The target is a DUF4375 domain-containing protein from Hymenobacter, possibly a single domain of it.

Target sequence: MTTCDLLTTYERTGQLNEQALAVLTDEEDESEAGLRLYHCYRQRPNITFARALLTTLSARYVQAYTQGGGATTEGLRLAGYLIALHGDVRDALLLWRTKQLSFDTACEFDIQLVAFAGIEQTLDYLQSVPDPDAAAAVDYLQRCQAAGDFDELAAYFSPDNLPYWI

Starting minibinder: MDLDEFSREERKRIAKIFRAVKAAVRRGEEESIAEIRRSLGREDRFALEFLVEALEGNPNHERLVEVLRELLEEL

This is the structural model for those sequences.
């Protein structure tokens, strides 16, 4: 059983396999579970799966974090990366909200994931959304842009330059 | 103070220290903590101070804050 089964089981049943989810979120797992899912995903991309994965992992993360139960961000970052690969700027607010789940996600969920569609396109979209969270995202993104965070955005998403945490 | 008030390089350094100490604490490995201690310098004081202040009172990170305070004292 591998984390590739997350994708194939979801496509067959509409459900995320619980054992594979546990493997994906286990920081002591040395099986490269995230990298395996990434490679399978590149062969069979599925935005509905990636959004379902992020939603499920976020709910589990918040529950574990609230209870003091050793919550980890690896799965969240991976799911966000898979969503970002599709380039649909309408997911920017979802990814911003993921970054805001806790202090840990604020530190570890890269701002480049929020701006995946390109910084100008992302700002343009978020400015069109009548939501306080979108306004907060715009303010933060503009500060990061001025600091140079997006100067190498295309390299950040290159398959030849995978984030260290995949 | 919020993360967005730090420079890009300062934010990277804060995040790197946070991840390393969090991983070492979770694994319970004295050698991992000792390695982090050897990698820190006085220029990292700002990051340790920020992390202690930001995480103080967080039930997820009681042990992490204890370790961060020890690292800060030894700096």
């Amino acid at each position: 059983m591998t984390t590739c089964d997350l994708l194939t089981t979801y496509e067959r049943t509409g459900q995320l396999n619980e054992q594979a989810l546990a493997v994906l979120t286990d920081e002591e797992d040395e099986s490269e579970a995230g990298l395996r899912l990434y490679h399978c995903y590149r062969q069979r991309p599925n935005i509905t799966f990636a959004r379902a994965l992020l939603t499920t992992l976020s709910a589990r993360y918040v529950q574990a974090y609230t209870q003091g139960g050793g919550a980890t961000t690896e799965g969240l970052r991976l799911a966000g990366y898979l969503i970002a690969l599709h380039g649909d700027v309408r997911d920017a607010l979802l990814l911003w909200r993921t970054k805001q789940l806790s202090f840990d996600t604020a530190c570890e969920f890269d701002i480049q994931l929020v701006a995946f569609a390109g910084i100008e396109q992302t700002l343009d979209y978020l400015q069109s959304v009548p939501d306080p969270d979108a306004a907060a995202a715009v303010d933060y993104l503009q500060r990061c842009q001025a600091a140079g965070d997006f100067d190498e955005l295309a390299a950040y998403f290159s398959p030849d330059n995978l984030p260290y945490w995949i | 103070m919020d993360l967005d008030e730090f420079s890009r390089e300062e934010r990277k350094r804060i995040a790197k220290i946070f991840r390393a100490v969090k991983a070492a604490v979770r694994r319970g490995e004295e050698e991992s903590i000792a390695e982090i201690r050897r990698s820190l310098g006085r220029e990292d004081r700002f990051a340790l101070e920020f992390l202690v202040e930001a995480l103080e009172g967080n039930p997820n990170h009681e042990r992490l804050v204890e370790v961060l305070r020890e690292l800060l004292e030894e700096l």

All structures and binding outcomes here are computer predictions, and none has been measured.

The first trial introduces D4P and L55T into the starting binder, and predicted binding is far weaker. Binder D4, in the N-terminal loop, rests against target Y140 and R143, whereas proline reaches only R143. T55, in the third helix, still meets target F103, but offers that ring a smaller, more polar partner. Either mutation could be responsible, and new contacts from binder M1 do not compensate.

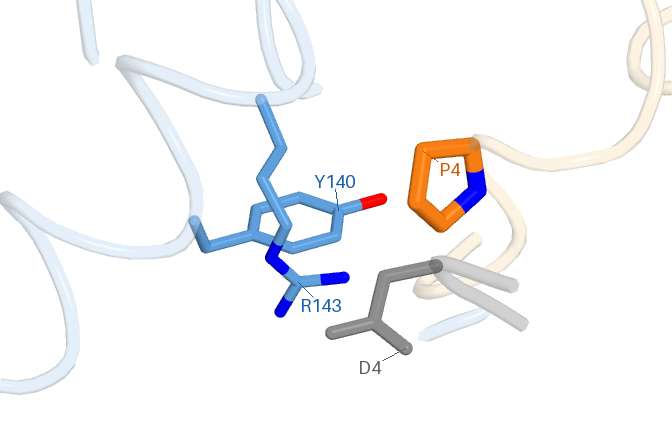
D4P beside target Y140 and R143, with the old side chain in gray, the new in orange and target residues in blue. Here and below, any dashes link polar atoms that lie close in one sampled model; the text follows the consensus of the predictions, so the two can differ.

Trial 2 pairs D4E with K22E, and comes out far behind in the prediction. The variant cannot be placed reliably on the target, so only the old contacts offer a clue. Binder K22, in the first helix, forms salt bridges with target D104 and E108. A glutamate there would probably be repelled, although D4E may also contribute.

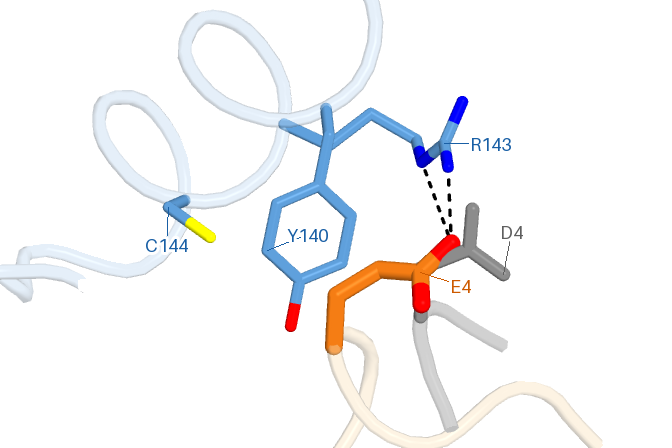
D4E with target Y140, R143 and C144.

In trial 3, K22Y and R27K together are expected to reduce affinity. Tyrosine gives up the lysine's salt bridges and only grazes target G70, A71 and D104. Binder R27 merely brushes target E28, and K27 finds no lasting partner, so the lost charge at position 22 is the likelier cause.

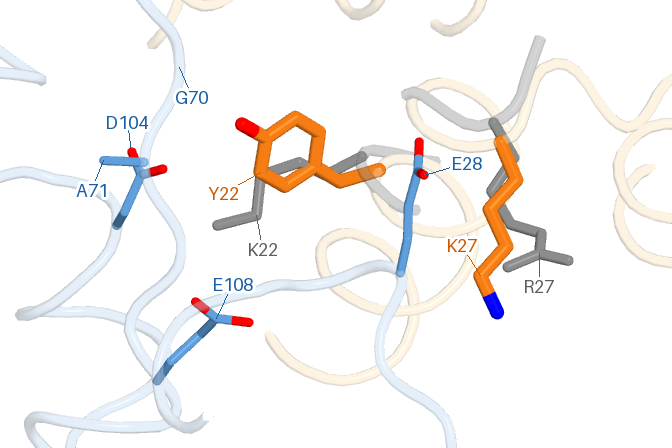
K22Y and R27K with target E28, G70, A71, D104 and E108.

Trial 4 combines D4P with R11K, and the predicted effect is negative. K11 preserves the arginine's salt bridge to target D149, while proline again misses target Y140. Elsewhere, binder F50 leaves target F103, and binder R8 and N60 lose hydrogen bonds to the target backbone. The recurrence of D4P casts suspicion on it without isolating its effect.

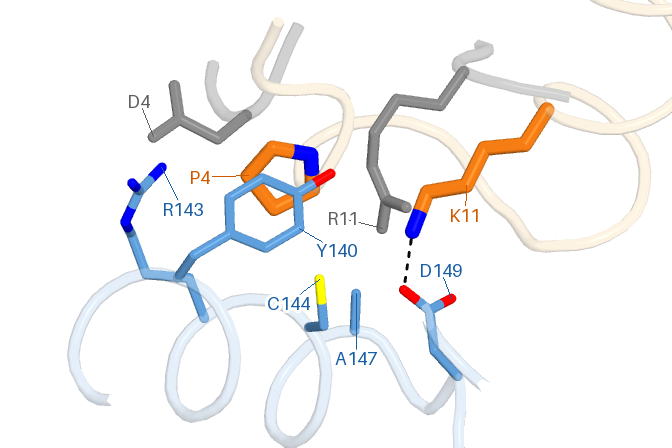
D4P and R11K with target Y140, R143, C144, A147 and D149.

E5D and N60R, the mutations of trial 5, are expected to hurt. Neither acid at binder position 5 engages the target consistently. In the loop after the third helix, N60 hydrogen-bonds to the backbone of target Y65 and lies against G68. Arginine stays beside Y65 but bonds to the G69 backbone instead, which may suit this loop less well.

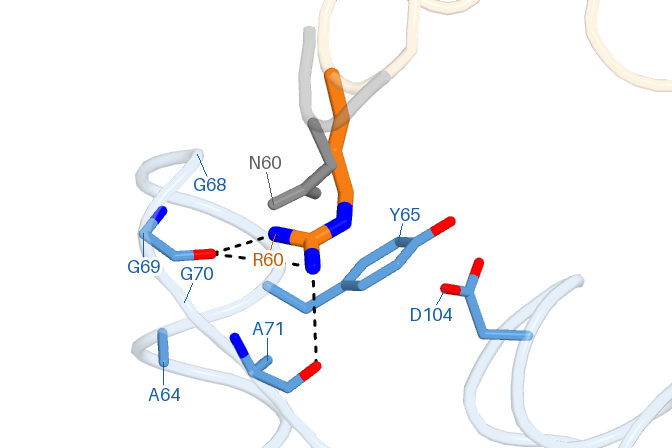
N60R with target A64, Y65, G68, G69, G70, A71 and D104.

With R19V and L55F in trial 6, predicted binding is much weaker. Valine keeps the arginine's contact with target E108 and Y164, but cannot hydrogen-bond to the latter. F55 touches target F103 and D104, while binder F18 and L51 lose hold of F103. The larger ring may crowd its neighbors out of this hydrophobic cluster.

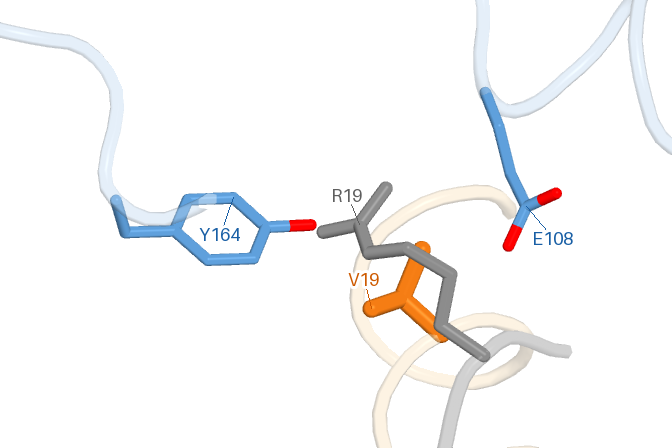
R19V with target E108 and Y164.

Trial 7 makes D4V and F18M, leaving predicted binding essentially unchanged. Valine retains the aspartate's contacts with target Y140 and R143, so an acid seems dispensable there. In the first helix, methionine covers target F103, D104 and C107 as phenylalanine does, but falls short of E108.

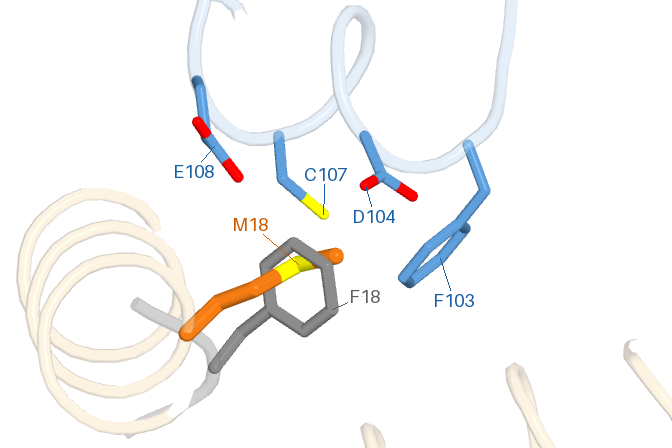
F18M with target F103, D104, C107 and E108.

The combination of R8F and R26K in trial 8 comes out level in the prediction. Binder R8 lies against target G148 and D149, hydrogen-bonding to the G148 backbone. Phenylalanine settles instead on target Y140, R143, C144 and A147, while binder D4 loses its contacts there. K26 forfeits the arginine's salt bridge to target E27, and binder K12 replaces R11 as the partner of target D149. Gains and losses plausibly cancel.

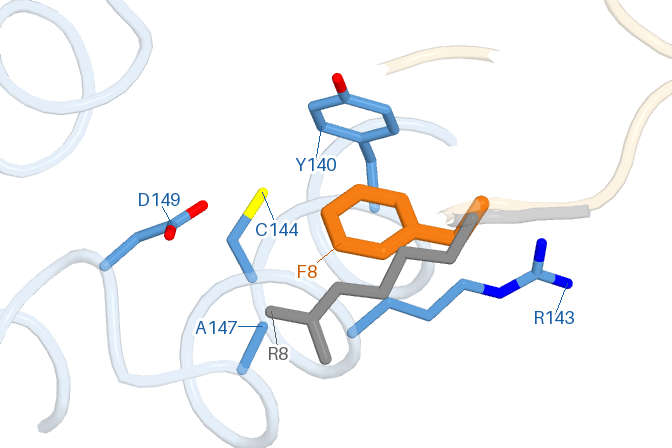
R8F with target Y140, R143, C144, A147 and D149, the old binder superimposed on the new pose.

Trial 9 tests F18M alone, and it is expected to reduce affinity. Methionine now reaches target F103 and D104 but neither C107 nor E108, suggesting that the flexible chain fills this site less well than the ring. Since the same mutation is neutral alongside D4V in trial 7, the valine probably offsets its cost.

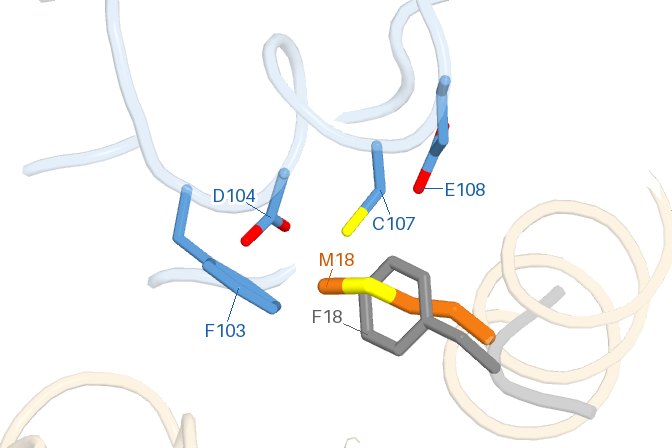
F18M with target F103, D104, C107 and E108.

For R8Y and L64V, in trial 10, the prediction shows no appreciable change. Tyrosine leaves target G148 and D149 for Q112, and binder position 64, in the fourth helix, has no stable target contact with either side chain. The arginine's hydrogen bond again appears expendable.

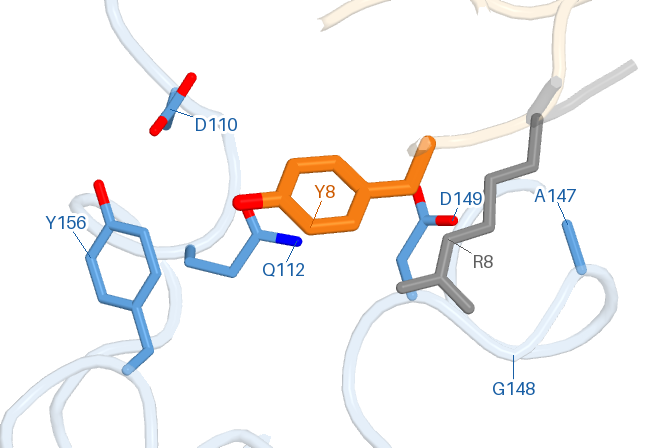
R8Y with target D110, Q112, A147, G148, D149 and Y156.

Trial 11 brings F18H and R19Y, and the predicted effect is strongly negative. Histidine hydrogen-bonds to target D104 and E108 but loses F103. Tyrosine turns from target Y164 toward R77 and E74, hydrogen-bonding to the latter. These polar contacts may not repay the cost of stripping water from charged groups, particularly with a hydrophobic residue gone from position 18.

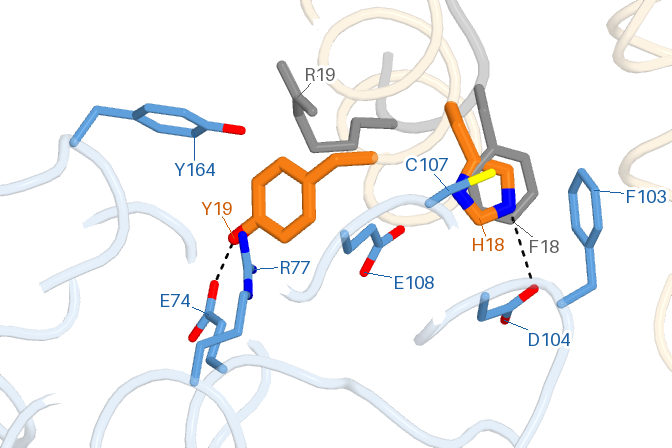
F18H and R19Y with target E74, R77, F103, D104, C107, E108 and Y164.

R8A, the sole mutation in trial 12, is expected to enhance affinity, and the variant replaces the starting design as the incumbent. Alanine surrenders the arginine's contacts with target G148 and D149 and only skims A147. Binder A15 now meets target C107, and K12 takes over the D149 salt bridge from R11. Similar shifts accompany no gain in trial 8, so the contacts leave this result unexplained. A small, helix-favoring residue may simply seat the first helix more comfortably.

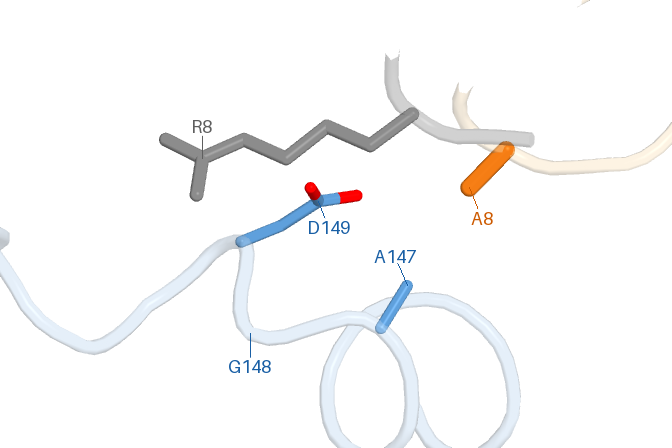
R8A with target A147, G148 and D149.

Trial 13 adds K22S and A54D, and falls far behind the incumbent in the prediction. No dependable bound arrangement emerges. Serine cannot replace the lysine's salt bridges to target D104 and E108, and aspartate puts a charge where binder A54 lies against the nonpolar ring of target F103. Either change could plausibly disrupt the interface.

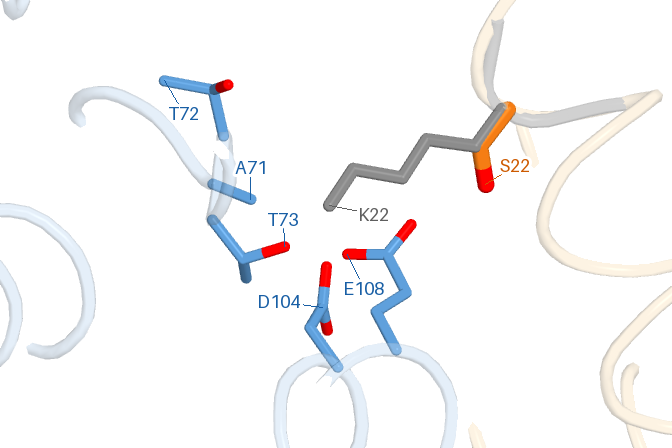
K22S with target A71, T72, T73, D104 and E108, the variant superimposed on the earlier design's pose.

In trial 14, F18L and R19I make predicted binding stronger, and both pass into the new incumbent. Leucine keeps target C107 and E108 while releasing F103 and D104. Isoleucine trades the arginine's hydrogen bond to the C107 backbone for contact with target R77 and Y164, and stays against E108. Binder L3 also regains target A106 and C107. Branched aliphatic residues may fit well against the nonpolar parts of these side chains, though neither mutation can be credited separately.

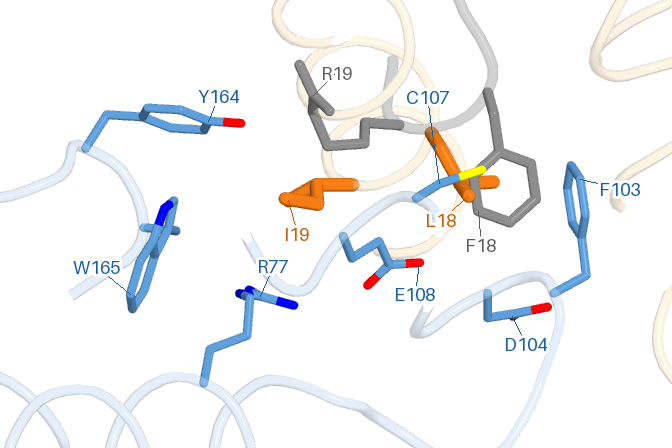
F18L and R19I with target R77, F103, D104, C107, E108, Y164 and W165.

Trial 15 introduces A8K and K16P, which are expected to hurt. Alanine, in this incumbent, rests on target D149, and lysine adds a hydrogen bond to the G148 backbone much as the original arginine does. P16 keeps the lysine's contact with target Y164, but proline removes a backbone hydrogen-bond donor within the first helix. The resulting distortion could explain why binder L3 leaves target A106 and D4 leaves R143, although A8K may share the blame.

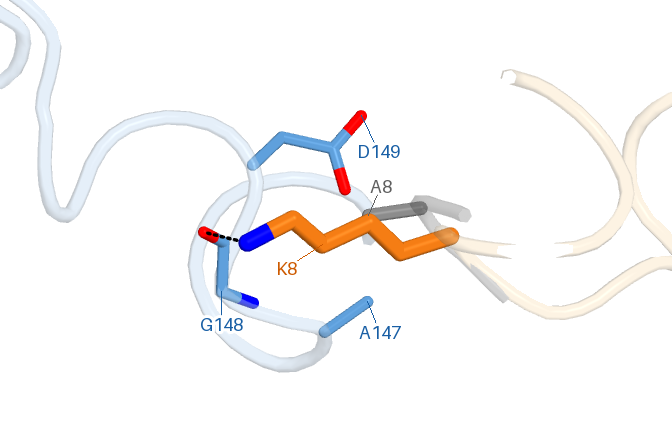
A8K with target A147, G148 and D149.

D4V and H61R in trial 16 come out ahead in the prediction, and both are kept. Valine gives up the salt bridge that D4 makes to target R143 in the incumbent, yet stays against R143 and Y140. Binder H61 hydrogen-bonds to target D104, whereas arginine forms a salt bridge with it and also bonds to the G69 backbone. Nearby, binder K22 gains a hydrogen bond to the target A71 backbone, though N58 and N60 release target Y65. Added positive charge suits this acidic site, but trials 7 and 9 suggest that valine may contribute too.

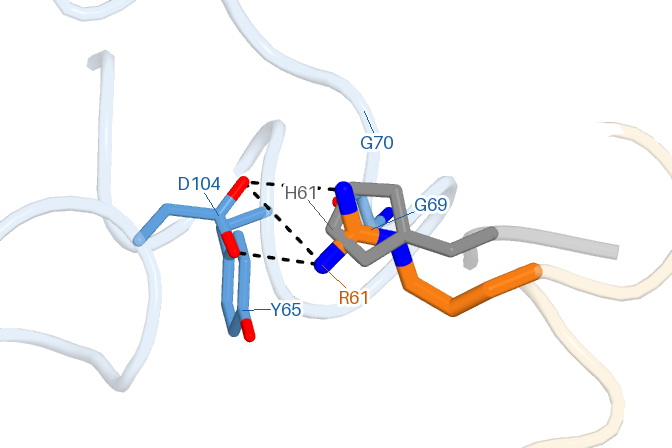
H61R with target Y65, G69, G70 and D104.

This variant is the best overall. It carries D4V, R8A, F18L, R19I and H61R, with a confidently modelled interface and far stronger predicted binding than the starting design.

Final minibinder: MDLVEFSAEERKRIAKILIAVKAAVRRGEEESIAEIRRSLGREDRFALEFLVEALEGNPNRERLVEVLRELLEEL

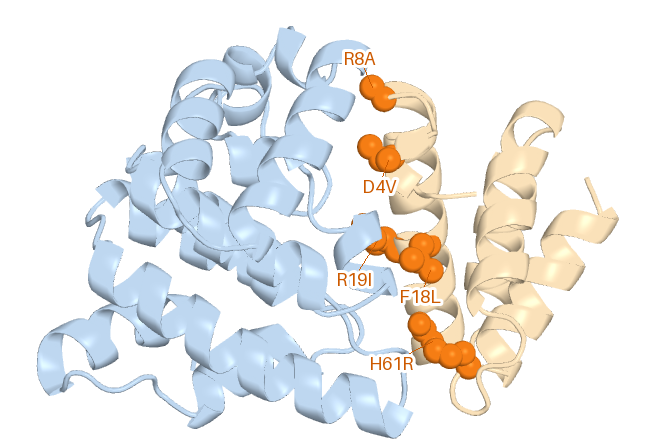
The final complex, with the target in pale blue, the binder in pale orange and side chains that differ from the start as orange spheres.

For this target, the predictions favor a hydrophobic cluster beside positively charged anchors. Binder F50, L51, A54 and L55 surround target F103, while K22 pairs with target D104 and E108, R61 with D104, and R11 with D149. Along the rest of the interface, they favor aliphatic residues: L3 against target A106 and C107, V4 against Y140 and R143, a small alanine at position 8, and L18 with I19 across C107, E108 and R77.

The predictions argue against removing the positive charge at binder position 22 or placing methionine at 18. They also disfavor variants with an acid at 54, threonine or phenylalanine at 55, histidine at 18, arginine at 60, or proline at 4 or 16. Except for F18M, these warnings rest on paired mutations and remain inferences. Additional hydrogen bonds alone are a poor guide to predicted affinity here, where the fit of each side chain appears to matter more.